The binder, an antibody Fv, covered a patch of uracil-DNA glycosylase formed by the N-terminal loop, parts of nearby helices and a later loop. The surface mixed exposed hydrophobic side chains with charges of both signs. All structures and binding effects described here were computed, not measured.

Target: MVCKWYELCPIKKFTDEGLLESRWVEEYCKKKDGYKRCERYRLEEKGVYHSDYMLPDGKIDENLKISAGRGI

Starting Fv: VH: EVQLVESGGGVVQPGRSLRLSCAASGFTFSKKYMHWVRQAPGKGPEWVAVIRDQPRFSHSADSVKGRFTISRDNSFNTLYLQMNSLGPEDTAVYYCARLGPITVGDTVYAALDFWGQGTLVTVSS VL: QSVLTQPPSVSGAPGQRVTISCTGSSSIDEDDDDFHWYQQLPGRAPKLLIFDVNKRPSGVPDRFSGSKSGTSASLAITGLQTEDEAYYYCQSWDNSLSQQVFGGGTKVTVL

Modelled complex:
Amino acid sequence: MVCKWYELCPIKKFTDEGLLESRWVEEYCKKKDGYKRCERYRLEEKGVYHSDYMLPDGKIDENLKISAGRGI
Amino acid sequence: EVQLVESGGGVVQPGRSLRLSCAASGFTFSKKYMHWVRQAPGKGPEWVAVIRDQPRFSHSADSVKGRFTISRDNSFNTLYLQMNSLGPEDTAVYYCARLGPITVGDTVYAALDFWGQGTLVTVSS
Amino acid sequence: QSVLTQPPSVSGAPGQRVTISCTGSSSIDEDDDDFHWYQQLPGRAPKLLIFDVNKRPSGVPDRFSGSKSGTSASLAITGLQTEDEAYYYCQSWDNSLSQQVFGGGTKVTVL
Repeated sequence: MVCKWYELCPIKKFTDEGLLESRWVEEYCKKKDGYKRCERYRLEEKGVYHSDYMLPDGKIDENLKISAGRGI
Repeated sequence: EVQLVESGGGVVQPGRSLRLSCAASGFTFSKKYMHWVRQAPGKGPEWVAVIRDQPRFSHSADSVKGRFTISRDNSFNTLYLQMNSLGPEDTAVYYCARLGPITVGDTVYAALDFWGQGTLVTVSS
Repeated sequence: QSVLTQPPSVSGAPGQRVTISCTGSSSIDEDDDDFHWYQQLPGRAPKLLIFDVNKRPSGVPDRFSGSKSGTSASLAITGLQTEDEAYYYCQSWDNSLSQQVFGGGTKVTVL
């Protein structure tokens, strides 16, 4: 089973844009049952706010935040 | 009270375009994920698209991808569906629906908890 | 191709119990409680009846209940009433299509 939030997830968007390495999508989003270890999935299922720059391990990537902000 | 009011439906010829609107009131629209769901006559509902509270994130069904675009204007509490290259298979009642948080005890759940009354789109030559 | 399969109709007399099956294909996650039910009265929009397998929104009577086994779900209506005559649709997530899917619906007829 793969993550049902994938198509709406910033991790997918930043990976597609080349701002984030693909291992996050490969290990959490598209690996069978990988979403069960994803902090973004846990919070999304509970309707709890979480930063678009929070990685699946729960840590905020400040370099990603700077890089994505420049593209805005 | 929560209200969702769709508009913009009508009869159009194949190949034409149509833009649907959904006016929302009675809740904080800018903080809710919103969906379009359609229902062809005599059939069950078919999910069409979802858009996050952050409008740059959206997802559409394969059956409409590349032809339909979901969008929203959080300043005017309005959800949109731009429908291009319409064919007979797109004939349906189009509903907007809210993905609401539903709180049960300490836990929050997500389900399509409010639907508008729909707007009919008929694609006919 | 039906990812969620429902019988076309079921019927019962007032006061009786009816059940509606919703059989999911292997693209449905058996470990996930992402199963919902909607009631649709004639000429009306669908209304959320049951969410997350077995939970009722405020205002839905307790004679409506849901359960799940594997990739399949069941809706039960006890104490059947004439106003329960409607179409009932199940909904879940299809992992192969990466989208929400609905069943074809079951008409409940009250005899």

Binder residues are marked HC (heavy chain) or LC (light chain) and numbered sequentially along each chain; unmarked residues are the target's. Each mutant was compared with the parent, the best design up to that point.

## Mutant 1: CDR-H1

HC p.Tyr33Thr was expected to hurt binding severely. The tyrosine had packed against Trp5, Leu8 and Glu44 and hydrogen-bonded to Glu44. The mutant could not be placed reliably; threonine keeps a hydroxyl but was probably too short to span these residues.

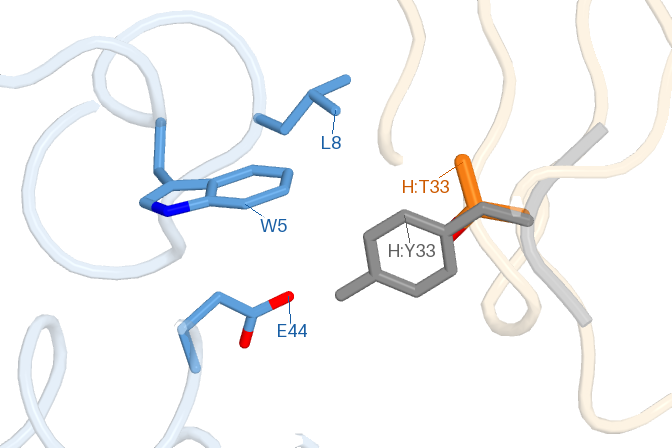
HC p.Tyr33Thr near Trp5, Leu8 and Glu44, with the old side chain gray, the new one orange and target residues blue. Each close-up shows one of several predicted models, with close polar atoms joined by dashes; the discussion ignores those that don't recur across predictions.

## Mutant 2: CDR-H2 and CDR-L1

HC p.Phe57His/LC p.Asp29Val scored far below the parent. HC Phe57 had lain against Leu8, Cys9, Pro10, Lys13 and Asp52, while LC Asp29 had contacted Met1 and hydrogen-bonded to Tyr35. With the pose uncertain, either the more polar ring or valine's inability to make that bond could have been responsible.

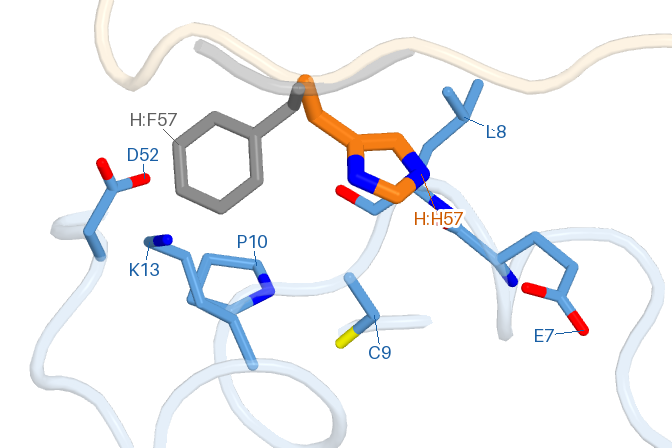
HC p.Phe57His laid onto the parent's pose, near Leu8, Pro10 and Lys13.

## Mutant 3: CDR-H2 and CDR-L1

HC p.Val50Trp/LC p.Asp29Phe was predicted to bind more weakly, and its placement was doubtful. Tryptophan may have crowded Leu8, where the small valine had rested. Phenylalanine also could not hydrogen-bond to Tyr35, so the cause stayed ambiguous.

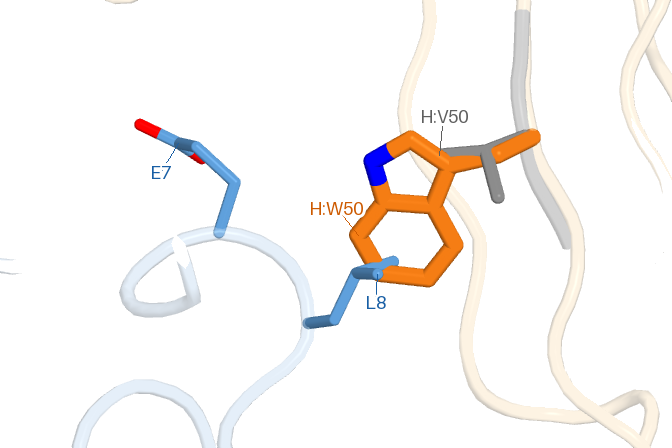
HC p.Val50Trp laid onto the parent's pose, beside Glu7 and Leu8.

## Mutant 4: CDR-H2

HC p.Arg52Pro was predicted to be highly damaging. Although close to the like-charged Arg40, the arginine had packed on Leu8, hydrogen-bonded to its backbone and formed a salt bridge with Asp52. No dependable pose emerged, plausibly because proline offers neither charge nor hydrogen-bond donors.

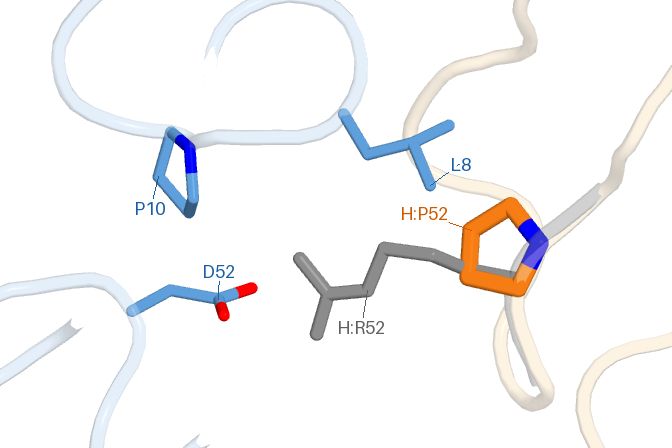
HC p.Arg52Pro laid onto the parent's pose, near Leu8, Pro10 and Asp52.

## Mutant 5: CDR-L1

LC p.Asp32Tyr was expected to be a much weaker binder. The aspartate had paired with Lys4 while sitting near the like-charged Glu45. Losing the salt bridge or adding bulk may have outweighed any relief of repulsion, though the mutant's pose was unresolved.

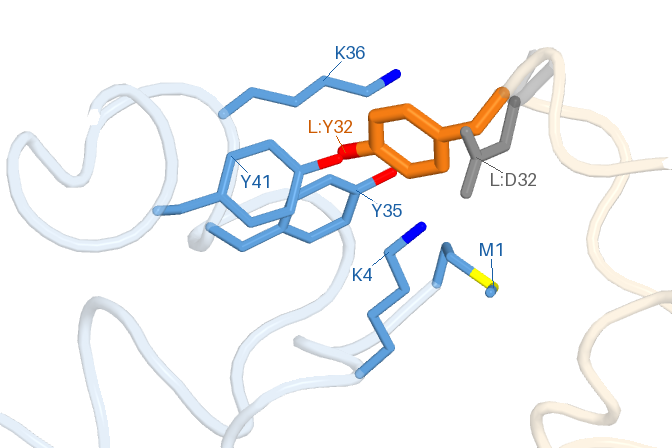
LC p.Asp32Tyr laid onto the parent's pose, near Lys4, Tyr35 and Lys36.

## Mutant 6: CDR-H2

HC p.Phe57Gly scored below the parent and gave no trustworthy pose. Glycine left no side chain to cover Leu8, Cys9, Pro10 and Lys13, suggesting that the ring's broad packing mattered.

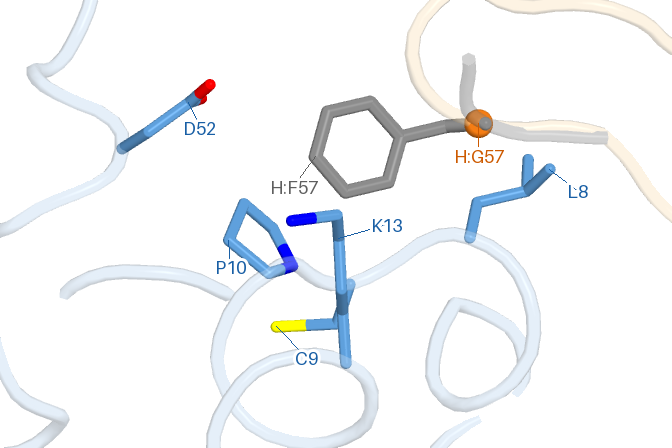
HC p.Phe57Gly near Leu8, Cys9, Pro10, Lys13 and Asp52.

## Mutant 7: CDR-H1 and CDR-L1

HC p.Tyr33Thr/LC p.Asp32Thr was predicted to bind far more weakly, with no clear placement. It removed both the ring against Trp5 and Leu8 and a charge paired with Lys4. The HC mutation had been very damaging alone, so little could be learned about the LC one.

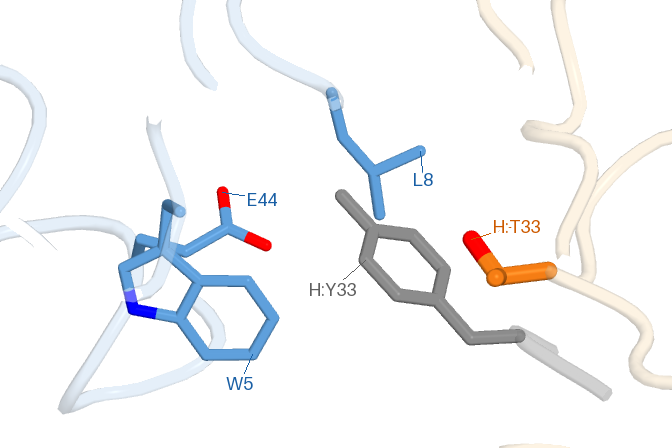
HC p.Tyr33Thr beside Trp5, Leu8 and Glu44.

## Mutant 8: CDR-H2

HC p.Arg52His was expected to hurt greatly, and its pose was unreliable. Histidine can donate hydrogen bonds, but being shorter and mostly neutral, it probably could not engage both Asp52 and the Leu8 backbone.

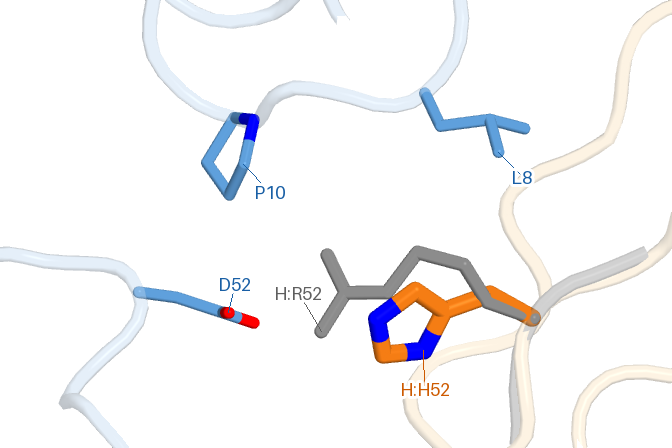
HC p.Arg52His laid onto the parent's pose, near Leu8, Pro10 and Asp52.

## Mutant 9: CDR-H2

HC p.Gln54Ser/p.Arg56Glu was predicted to be advantageous and became the parent. Serine grazed Asp52, where glutamine had made no stable contact. Glutamate kept arginine's packing on Lys13 but lost its salt bridge to Asp52. An acid may suit the neighboring lysine, but neither mutation could be credited individually.

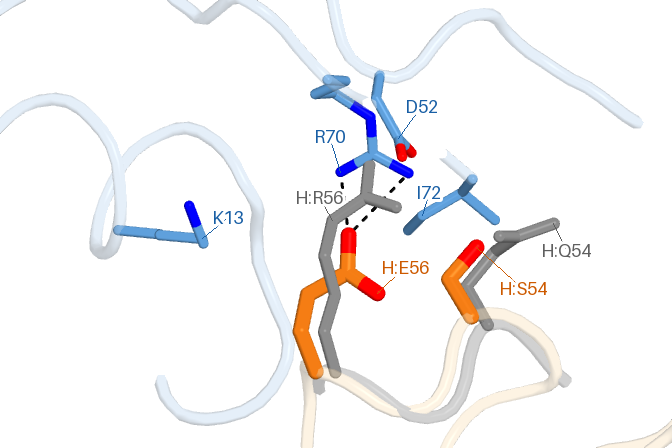
HC p.Gln54Ser/p.Arg56Glu near Lys13, Asp52 and Arg70.

## Mutant 10: CDR-H2 and CDR-H3

HC p.Glu56Arg/p.Thr107Asn scored level with the parent and was not kept. The restored arginine hydrogen-bonded to the Ala68 backbone instead of packing on Lys13; HC position 107 remained without steady contacts.

The pose shifted. HC Arg52 lost its Leu8 backbone bond but gained Pro10 packing and a Glu44 salt bridge, and HC Ser54 hydrogen-bonded to Asp52. LC Asp29 and LC Asp31 lost their links to Tyr35 and Lys36, respectively. These exchanges may have cancelled out, and either charge appeared workable at HC position 56.

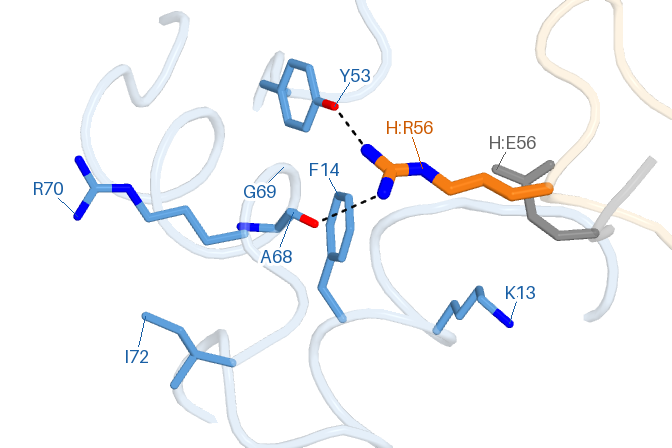
HC p.Glu56Arg near Lys13, Ala68 and Arg70.

## Mutant 11: CDR-H3

HC p.Tyr109Phe was predicted to be tolerated, without gain, and the parent stayed. Tyrosine had only brushed Glu45 and phenylalanine made no lasting contact, so the hydroxyl seemed dispensable.

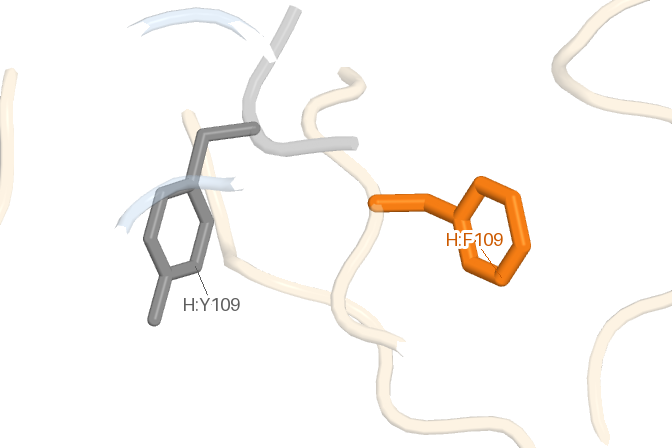
HC p.Tyr109Phe, with the parent laid onto the new pose and no target residue close enough to draw.

## Mutant 12: CDR-H1 and CDR-L1

HC p.Tyr33Thr/LC p.Asp31Asn scored far below the parent and could not be positioned with confidence. Asparagine removed the charge paired with Lys36, but losing the tyrosine's packing and Glu44 hydrogen bond could again have been enough.

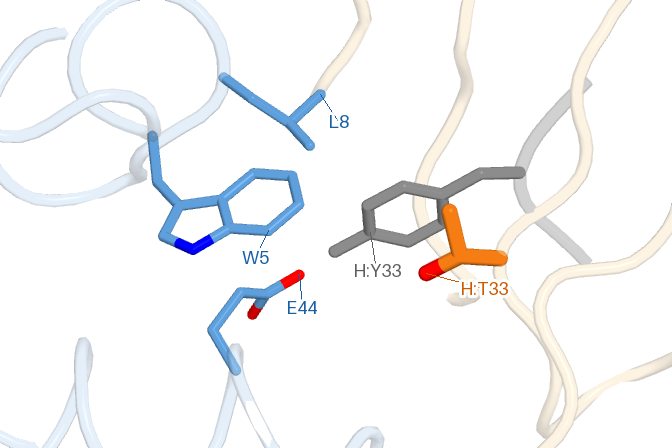
HC p.Tyr33Thr facing Trp5, Leu8 and Glu44.

## Mutant 13: CDR-H2 and CDR-L1

HC p.Phe57Ala/LC p.Ser26Asn was expected to be a far weaker binder, with an uncertain pose. The serine had scarcely reached Met1, whereas the phenylalanine had covered Leu8, Cys9, Pro10 and Lys13. Loss of the ring was the likelier cause, though the mutations were not separated.

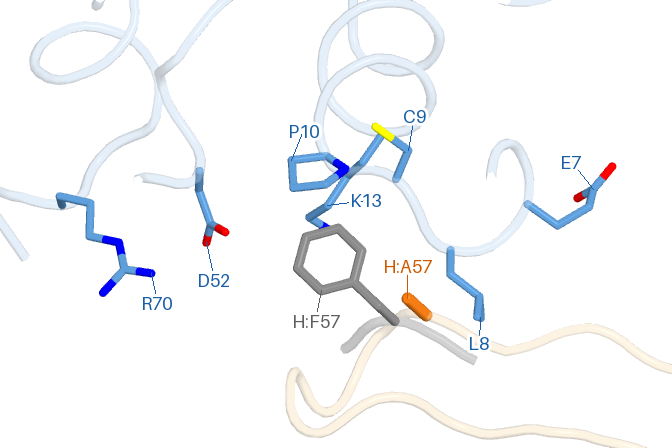
HC p.Phe57Ala near Leu8, Cys9, Pro10 and Lys13.

## Mutant 14: CDR-H3 and CDR-L3

HC p.Leu99Phe/LC p.Gln99Gly was predicted to bind more tightly and became the parent. Leucine had just skimmed Trp5, whereas phenylalanine packed against it. LC position 99 had no steady contact in either form. Aromatic packing offered a plausible explanation, but an indirect effect of glycine remained possible.

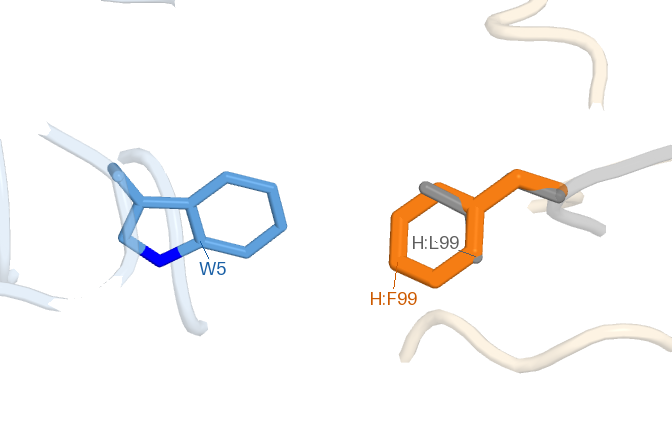
HC p.Leu99Phe beside Trp5.

## Mutant 15: CDR-L3

LC p.Trp93Leu was predicted to be very damaging. Tryptophan had packed on Lys4, and a broad aromatic face suits both lysine's aliphatic chain and its charge. Leucine probably could not replace that surface, although no firm pose was available to show this.

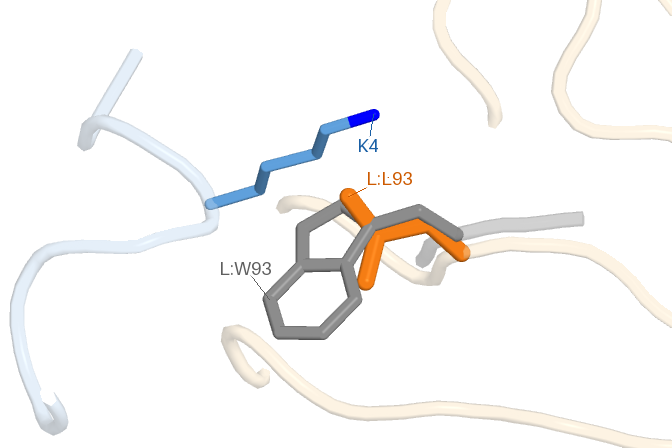
LC p.Trp93Leu beside Lys4.

## Mutant 16: CDR-H2 and CDR-H3

HC p.Ser58Tyr/p.Tyr109Phe scored about the same as the parent and was set aside. The new tyrosine, like the serine, only skirted Glu7 and Leu8, while HC position 109 lost a faint contact with Lys46. Both sites appeared peripheral.

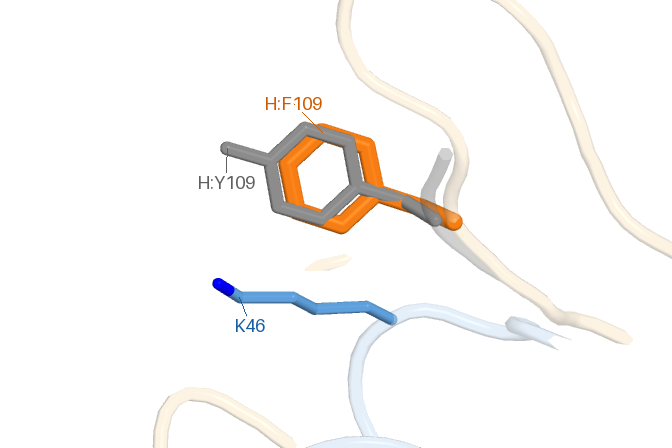
HC p.Tyr109Phe near Lys46.

## Mutant 17: CDR-H2

HC p.Arg52Ile was expected to hurt badly. Isoleucine packed on Leu8 and Pro10, but the Leu8 backbone bond and Asp52 salt bridge were gone. Together with the proline and histidine results, this suggested a need for arginine's long, charged side chain.

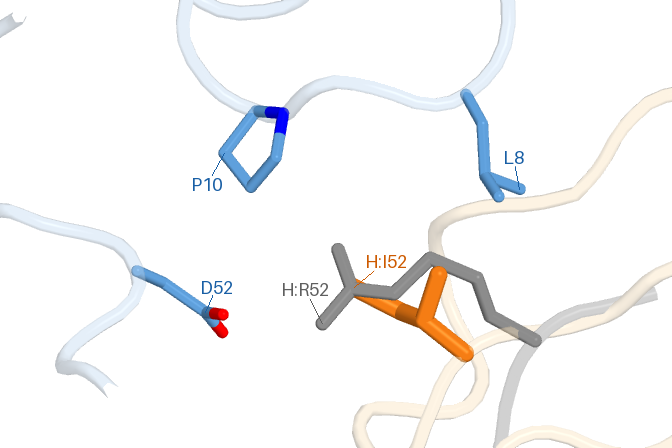
HC p.Arg52Ile near Leu8, Pro10 and Asp52.

## Mutant 18: CDR-H2

HC p.Asp53Gly was expected to help and was carried forward. Neither residue contacted the target steadily. Elsewhere, HC Lys31 gained packing on Tyr49, and HC Arg52 gained a hydrogen bond to the His50 backbone while losing its Leu8 packing. The salt bridge from LC Asp31 to Lys36 disappeared. Glycine's flexibility, or the removal of a charge, may have let the loop settle differently.

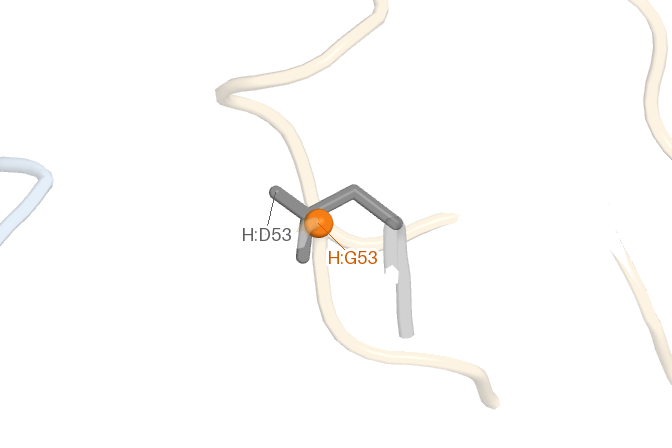
HC p.Asp53Gly, with no target residue close enough to draw.

## The resulting design

The best design combined HC p.Asp53Gly/p.Gln54Ser/p.Arg56Glu/p.Leu99Phe with LC p.Gln99Gly. It was predicted to bind far more tightly than the starting Fv, through a confidently modelled interface.

Final Fv: VH: EVQLVESGGGVVQPGRSLRLSCAASGFTFSKKYMHWVRQAPGKGPEWVAVIRGSPEFSHSADSVKGRFTISRDNSFNTLYLQMNSLGPEDTAVYYCARFGPITVGDTVYAALDFWGQGTLVTVSS VL: QSVLTQPPSVSGAPGQRVTISCTGSSSIDEDDDDFHWYQQLPGRAPKLLIFDVNKRPSGVPDRFSGSKSGTSASLAITGLQTEDEAYYYCQSWDNSLSGQVFGGGTKVTVL

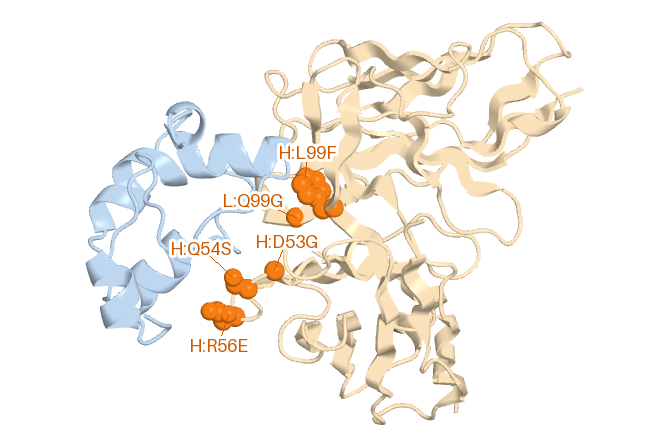
The final complex, with the target pale blue, the binder pale orange and side chains that differ from the start as orange spheres.

The predictions favored three aromatic anchors: HC Tyr33 against Trp5, Leu8 and Glu44; HC Phe57 against Pro10, Lys13, Phe14 and Asp52; and LC Trp93 against Lys4. They also favored arginine at HC position 52, which ended up bridging Glu44 and Asp52 and bonding to the His50 backbone.

Around that core, they supported flexible HC Gly53 and, less certainly because these arrived in pairs, HC Phe99 on Trp5 and HC Ser54 hydrogen-bonded to Asp52. HC Glu56 paired with Arg70, though an acid there did not appear essential. Lys4 kept an acidic partner in LC Asp34.

The predictions argued against shrinking the aromatic anchors, replacing HC Arg52 or putting tyrosine at LC position 32. Bulky HC Trp50 and hydrophobic residues at LC position 29 were suspect but never tested alone, and the mutations tried at HC positions 58, 107 and 109 offered no evident gain.